# Interface substitutions in a minibinder against a FlgD Ig-like domain

The starting design is a 77-residue minibinder whose strands lie against the FlgD Ig-like domain-containing protein of a Chlorobiaceae bacterium. The target sequence may represent a single domain of that protein.

Target: MMSSGSIEVFRGNTWGPFTPTLQYADGTPYVLPVGATVLFTVKDKTDARADDEHARIRKDWSGGVWSLSSSDTDIPAGVYAYDIKIIGDGIELNSASGVFVVHRRITIRDANV

Starting design: SDDDEKNHLVLIIGDILFLQLVDPETGKYVPLVIDANGDIEIAEISEGASEEFARRLIRRNRRVIRRVIRRFRRRIQ

Predicted structure:
Amino acid sequence: MMSSGSIEVFRGNTWGPFTPTLQYADGTPYVLPVGATVLFTVKDKTDARADDEHARIRKDWSGGVWSLSSSDTDIPAGVYAYDIKIIGDGIELNSASGVFVVHRRITIRDANV
Amino acid sequence: SDDDEKNHLVLIIGDILFLQLVDPETGKYVPLVIDANGDIEIAEISEGASEEFARRLIRRNRRVIRRVIRRFRRRIQ
């Protein structure tokens, strides 16, 4: 569930896959420059000045499909800060930021095998 | 005025709209978060940006912001 820019997942759940919509403000499509990288970073809220090596999640996307795996979201339940930055071809865009909430899961068992 | 809307980037994820306002003269920017209700929040301001800069840029671009919100709301209906 997302509201007010927040992303919420249960610990260990996948997020996505989805294709985000990128546009100029007039609604015309914005095509990522060739070679651009989309950087997704999640950190403890108290580590605003910490290096990215202290990030809980670091995910780089080079295509138009964005996702987090079960292992990406397997971090302690809590409230974190996130941002999404697009870098490449002479641009640097802080395109999104907000709160990333990880919920404790009720079901702990794995799928039957 | 002329192609001001081409200076600003929109990212839509689900029901959340992110709008990056850019001052074309300086290249500095203000990231906004707009939810499905049309409520606007300024995303975390990076080092070197001021609240006064952000308020001024929002005021300068309020027509663009309203058009973006209107277009977004039609899309999610």

All structures and outcomes here are computed predictions, and none has been checked by experiment.

The binder's first strand pairs with a target strand, with backbone hydrogen bonds from V10 to target Q23 and from I12 to target T21. Binder E5 and H8 continue this bonding to the backbone of target A25. The side chains of binder L9, L11 and I13 meet a largely hydrophobic surface that includes target F18, L22, Y30, W66 and L93. The second strand reaches target G5 and A96, while both helices contact the target loop around D26. Below, residues belong to the binder unless marked as the target's.

## 1. D39N

The D39N mutant is expected to be a stronger binder than the starting design and becomes the running best. In the fourth strand, D39 has no stable contact with the target, whereas N39 grazes target S4. Elsewhere, Q20 and P31 gain contact with target S95. Removing the charge may let the sheet settle closer, since the new local contact seems too light to explain the gain.

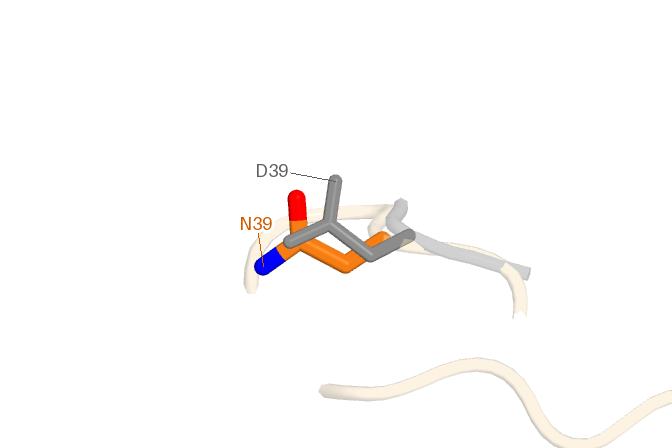
D39N, with the old side chain in gray and the new in orange; target residues, blue in close-ups, are too distant to appear here. Only one of the repeated predictions is pictured each time, with dashes for its possible hydrogen bonds; a bond that most other predictions lack is treated as absent in the text.

## 2. E5K

With E5K, the design is expected to be a weaker binder, so E5 stays. This first-helix glutamate lies against target D26 despite their like charges, and its backbone bonds to that of target A25. Lysine offers a complementary charge but keeps no lasting contact. Losing the backbone bond probably costs more than relieving the repulsion gains.

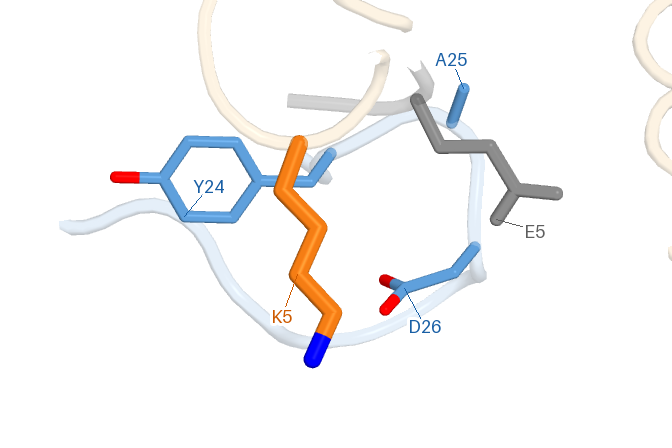
E5K beside target Y24, A25 and D26.

## 3. H8F/F18Y

H8F/F18Y is expected to give a weaker binder and is not kept. Loop residue 8 retains its backbone bond to target A25, and Y18 in the second strand meets target A96 as F18 does. The losses lie elsewhere, as Q20, Y29 and P31 part from target L93, N94 and S95, respectively. The added hydroxyl may disturb the sheet's fit, but its effect cannot be separated from that of H8F.

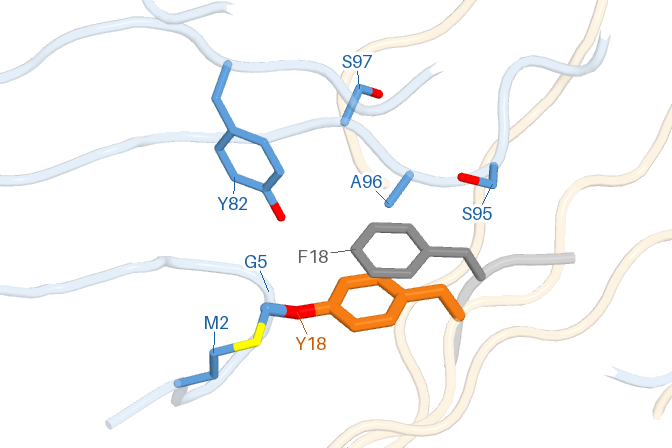
F18Y among target residues including Y82, S95, A96 and S97.

## 4. L9Y

L9Y leaves predicted binding essentially unchanged, and the running best keeps leucine. From the first strand, L9 touches target Y24, Y30 and L93. Tyrosine exchanges target Y30 for I91 and retains the others, suggesting that this patch accepts a larger ring without rewarding it.

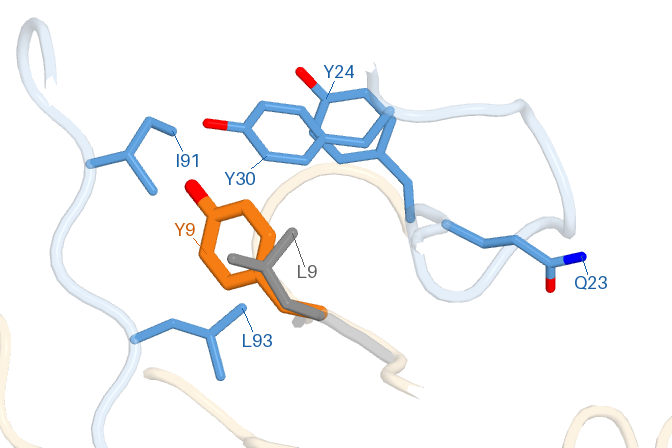
L9Y with target Q23, Y24, Y30, I91 and L93.

## 5. E5R/L9F

The E5R/L9F mutant is expected to be a much weaker binder and is discarded. R5 forms a salt bridge with target D26 but loses the backbone bond to target A25. F9 keeps the partners of leucine, while Q20 and P31 lose contacts along target L93 to S95. Neither substitution is isolated, although the parallel with E5K suggests that charge pairing does not compensate for the backbone bond.

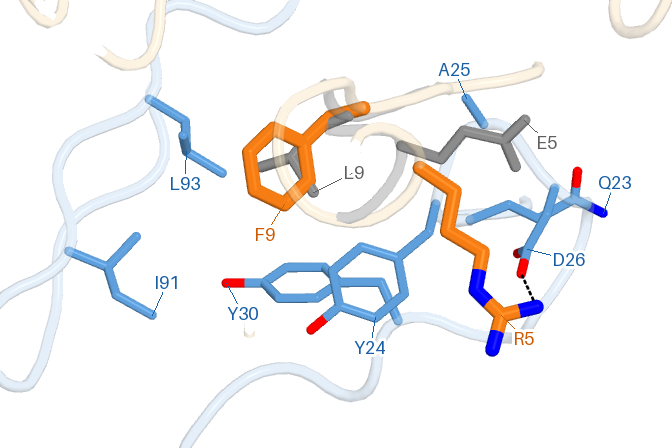
E5R/L9F near target residues including Y24, A25, D26, Y30 and L93.

## 6. R75E

After R75E, expected binding is about the same, and R75 is retained. In the second helix, the arginine rests against target T21 and hydrogen-bonds to it, whereas glutamate makes no persistent contact. Nearby, R71 gains a hydrogen bond to target Q23 and leaves target D26. That rearrangement may offset the loss, or R75 may simply contribute little.

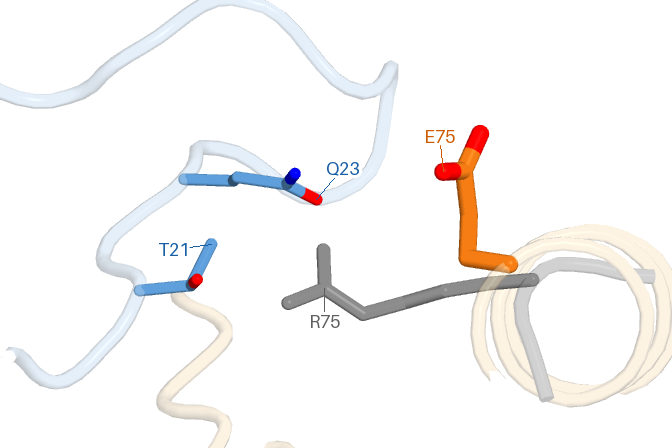
R75E with target T21 and Q23.

## 7. L19S

L19S is expected to produce a far weaker binder and is dropped. L19, in the second strand, only brushes target S95, yet the serine mutant cannot be placed reliably on the target. So light a contact does not explain the result. The leucine may instead support the binder's own fold, which a small polar side chain would do poorly.

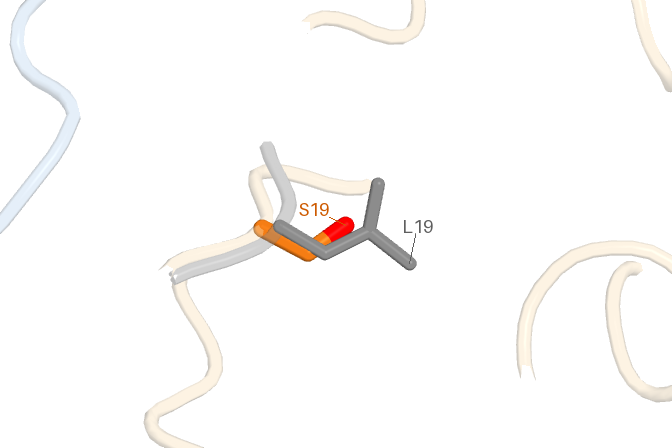
L19S, with no target residue near enough to show.

## 8. I16R/N39G

A much weaker binder is expected from I16R/N39G, and the running best stands. In the second strand, I16 lies against target G5, while arginine instead bonds to the backbone of target S6. G39 loses the light contact with target S4, although E41 gains a bond to that residue's backbone. Q20 and P31 also separate from target L93 and S95. A charge at position 16, a flexible glycine in the fourth strand, or both could be responsible.

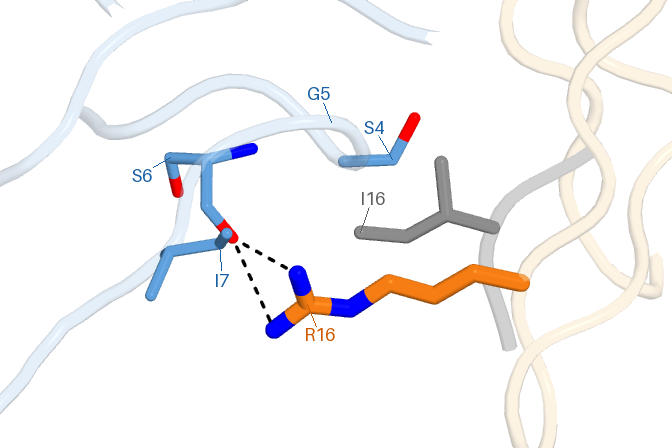
I16R beside target S4, G5, S6 and I7.

## 9. I16P

The I16P mutant is expected to be a far weaker binder and is set aside. Isoleucine contacts target G5, but with proline no dependable binding arrangement emerges. Proline lacks a backbone amide hydrogen and restricts backbone geometry, so it plausibly disrupts the second strand.

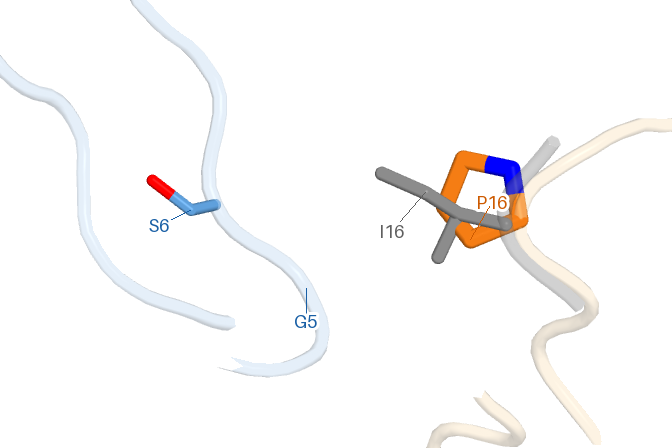
I16P laid onto the earlier design's pose, next to target G5 and S6.

## 10. E5D/L19A

E5D/L19A is expected to be a weaker binder, and neither substitution is kept. The shorter D5 still touches target D26 but lacks the backbone bond to target A25, and A19 no longer reaches target S95. Either could matter, since E5K and L19S each lower predicted binding alone. Negative charge at position 5 is not enough to preserve the backbone bond in this mutant.

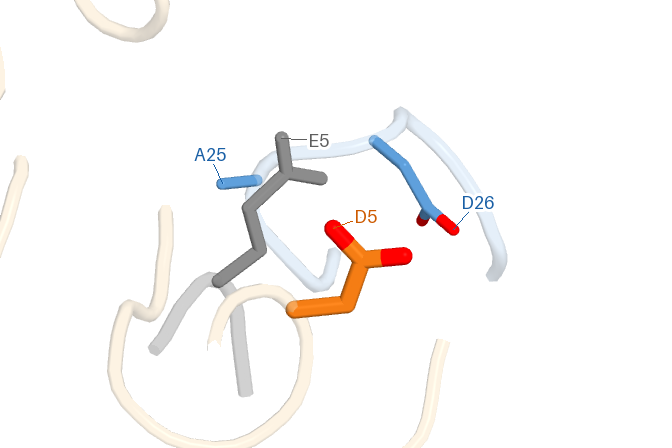
E5D with target A25 and D26.

## 11. I16Q/A43N

With I16Q/A43N, a weaker binder is expected, leaving the running best in place. Q16 stays against target G5 and bonds to the backbone of target G5 and S6. In the fourth strand, N43 hydrogen-bonds to target S97, which alanine only skims, and V33 also gains contact with target G5. The added contacts do not explain the decline. One possibility is that the new bonds fail to repay the cost of stripping water from polar groups.

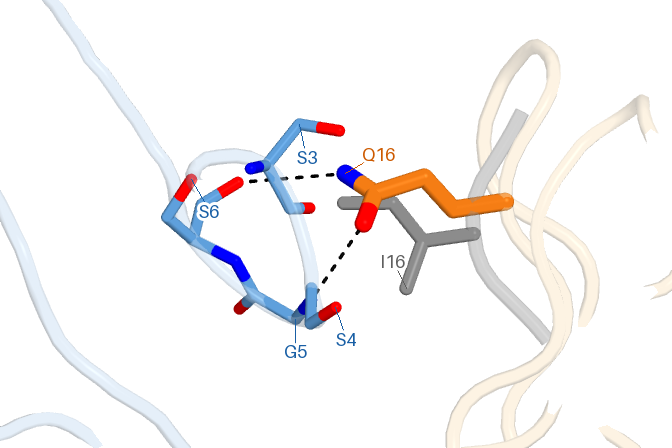
I16Q alongside target S3, S4, G5 and S6.

## 12. E5G/L9Q

The E5G/L9Q mutant is expected to be a weaker binder and is not adopted. Glycine preserves the backbone bond to target A25 but gives up contact with target D26. Q9 only grazes target Q23 and L93, abandoning target Y24 and Y30, and Q20 leaves target S95. Lost hydrophobic packing is a likely cause, though glycine may also loosen the first helix.

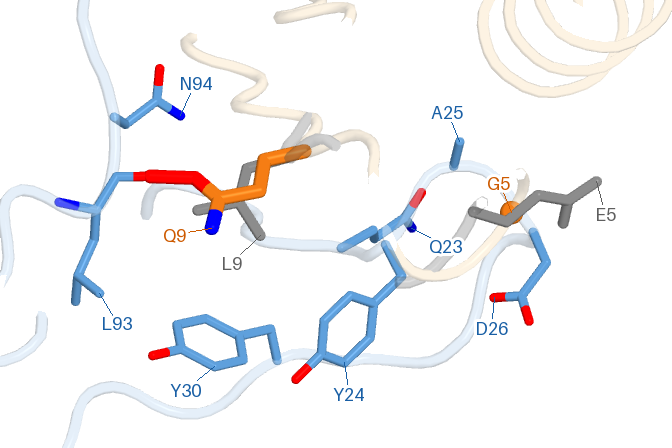
E5G/L9Q near target residues including Q23, Y24, A25, D26, Y30 and L93.

## 13. K6R/V64I

K6R/V64I is expected to yield a stronger binder, and both substitutions join D39N in the running best. In the first helix, R6 keeps lysine's contact with target Y24 and its salt bridge to target D26, but lacks the hydrogen bond to target T28. Residue 64, in the second helix, is marginally in touch with target A25 before and after. These contacts do not account for the gain, and neither substitution can be credited alone.

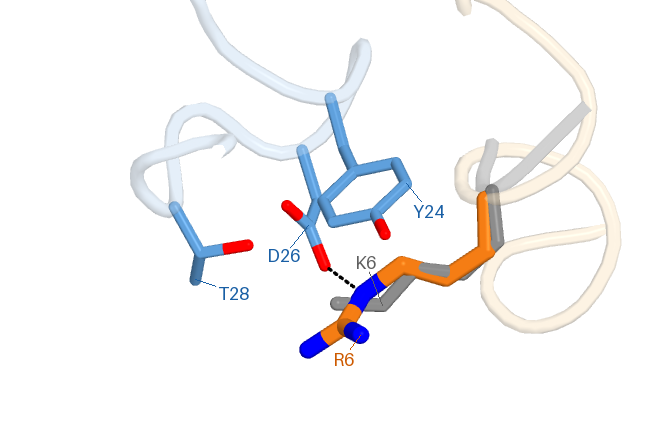
K6R with target Y24, D26 and T28.

## 14. E41F

E41F is expected to make the design a much weaker binder, so E41 remains. Both side chains sit against target S4 from the fourth strand, and the visible loss is the contact of P31 with target S95. A bulky nonpolar ring may suit this serine-rich loop poorly, although the contact change is small for so large an effect.

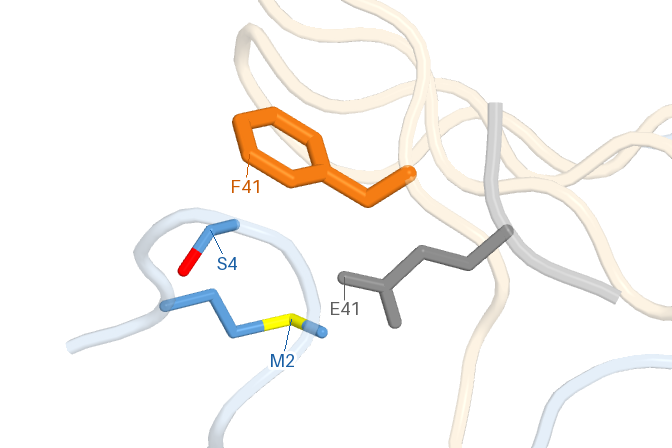
E41F next to target M2 and S4.

## 15. I40E

The I40E mutant is expected to be a stronger binder and becomes the running best. Neither side chain at this fourth-strand position holds a target contact, so the effect appears indirect. L11 shifts from target P20 and W66 to target I84, I13 picks up target P20, and F18 reaches target Y82, while I12 loses its packing against target T21. Glutamate may alter how the sheet sits and so improve the fit of its hydrophobic side chains.

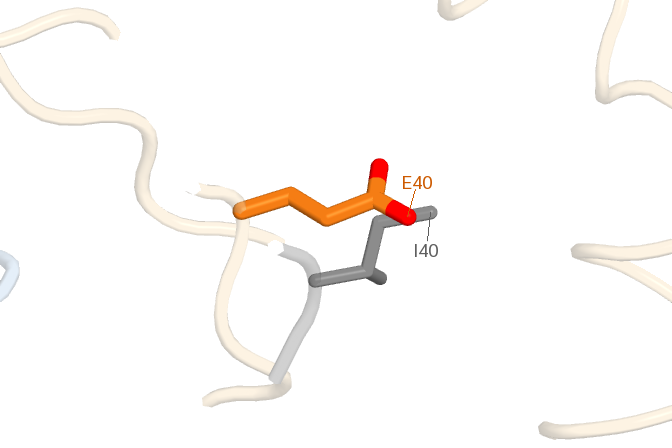
I40E, with no target residue close enough to be drawn.

## 16. Q20F/P31N

A stronger binder is expected from Q20F/P31N, and both substitutions are carried forward. Q20 bonds to the backbone of target N94, whereas F20 spreads across target N94, S95 and A96. In the third strand, N31 keeps proline's contacts with target S95 and A96 and adds a bond to the backbone of the former. Elsewhere, R6 bonds to target T28, A43 bonds to target S97, and V33 meets target S4. Broader packing by the ring and removal of a strand proline could both help, but their shares are unresolved.

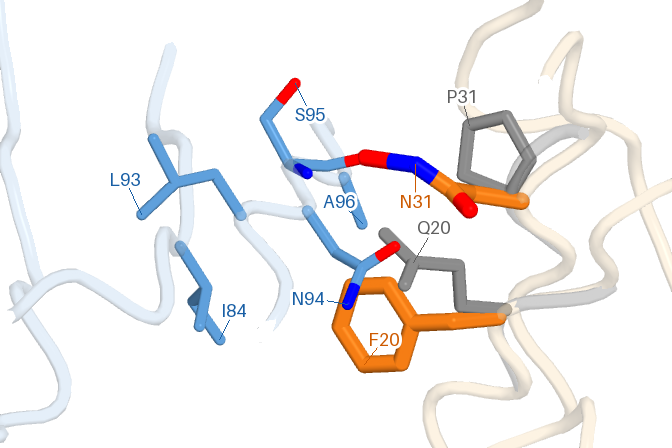
Q20F/P31N with target I84, L93, N94, S95 and A96.

## 17. Y29S

Y29S is expected to bind about as well as the running best, which keeps tyrosine. In the third strand, Y29 lightly touches target S95, and serine is similarly peripheral at target N94. That target residue gains a backbone bond from N31 and loses contact with F20. The ring at position 29 therefore seems dispensable in this setting.

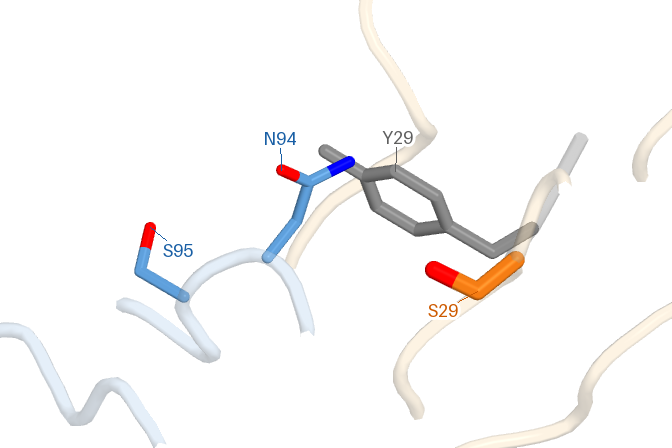
Y29S beside target N94 and S95.

## 18. I16L

I16L makes no appreciable difference to predicted binding and is not retained. In the running best, I16 now rests against target I7, and leucine does likewise, although L11 loses target I84 and I13 loses target W15. Alongside the arginine, glutamine and proline mutants, this suggests a preference for a branched aliphatic side chain, with the caveat that the first two also carry another substitution.

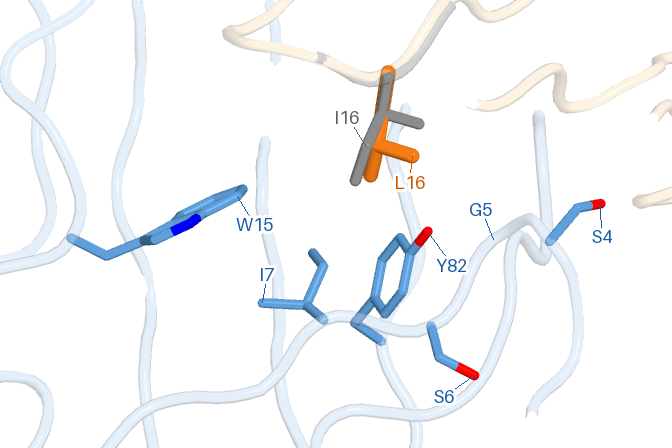
I16L among target residues including G5, I7, W15 and Y82.

## The final design and what the target favors

The best design overall is mutant 16, which carries K6R/Q20F/P31N/D39N/I40E/V64I. It is expected to be a much stronger binder than the starting design, and its interface is predicted with confidence.

Final design: SDDDERNHLVLIIGDILFLFLVDPETGKYVNLVIDANGNEEIAEISEGASEEFARRLIRRNRRIIRRVIRRFRRRIQ

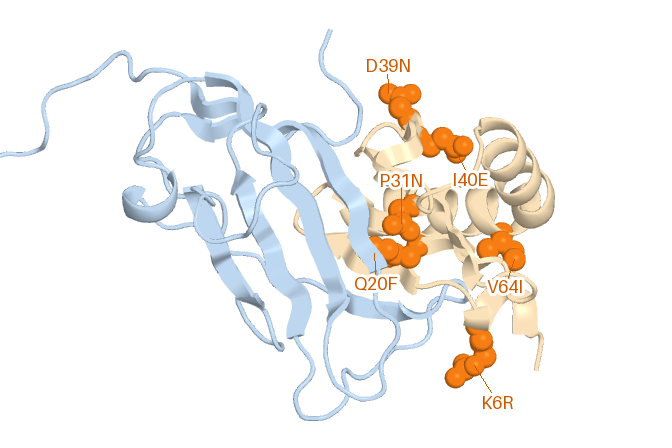
The final complex, with the target in pale blue, the binder in pale orange and side chains that differ from the start as orange spheres.

The predictions favor a binder that pairs its backbone with target T21 to A25, through positions 5, 8, 10 and 12, and covers the adjoining surface with hydrophobic side chains. L9 meets target Y24 and Y30, L11 meets target L22 and I84, and I13 lies among target W15, F18, P20 and W66. Binder F18 contacts target Y82, I84 and A96. Leucine or tyrosine serves at position 9, and isoleucine or leucine at 16.

Around target D26, the favored residues are glutamate at 5, despite its like charge, and arginine at 6, tested only together with I64. Along target N94 to A96, the predictions prefer aromatic F20 combined with hydrogen-bonding N31. Near target S4 they favor polar N39 and E41. L19 and E40 appear to matter indirectly, while positions 29 and 75 tolerate the replacements tried.

The predictions argue against proline at 16, small side chains at 19, a positive charge at 5 and phenylalanine at 41. Less certainly, they disfavor arginine or glutamine at 16 and glutamine at 9. Overall, they favor keeping the backbone pairing and hydrophobic packing intact over adding a salt bridge or hydrogen bond at their expense.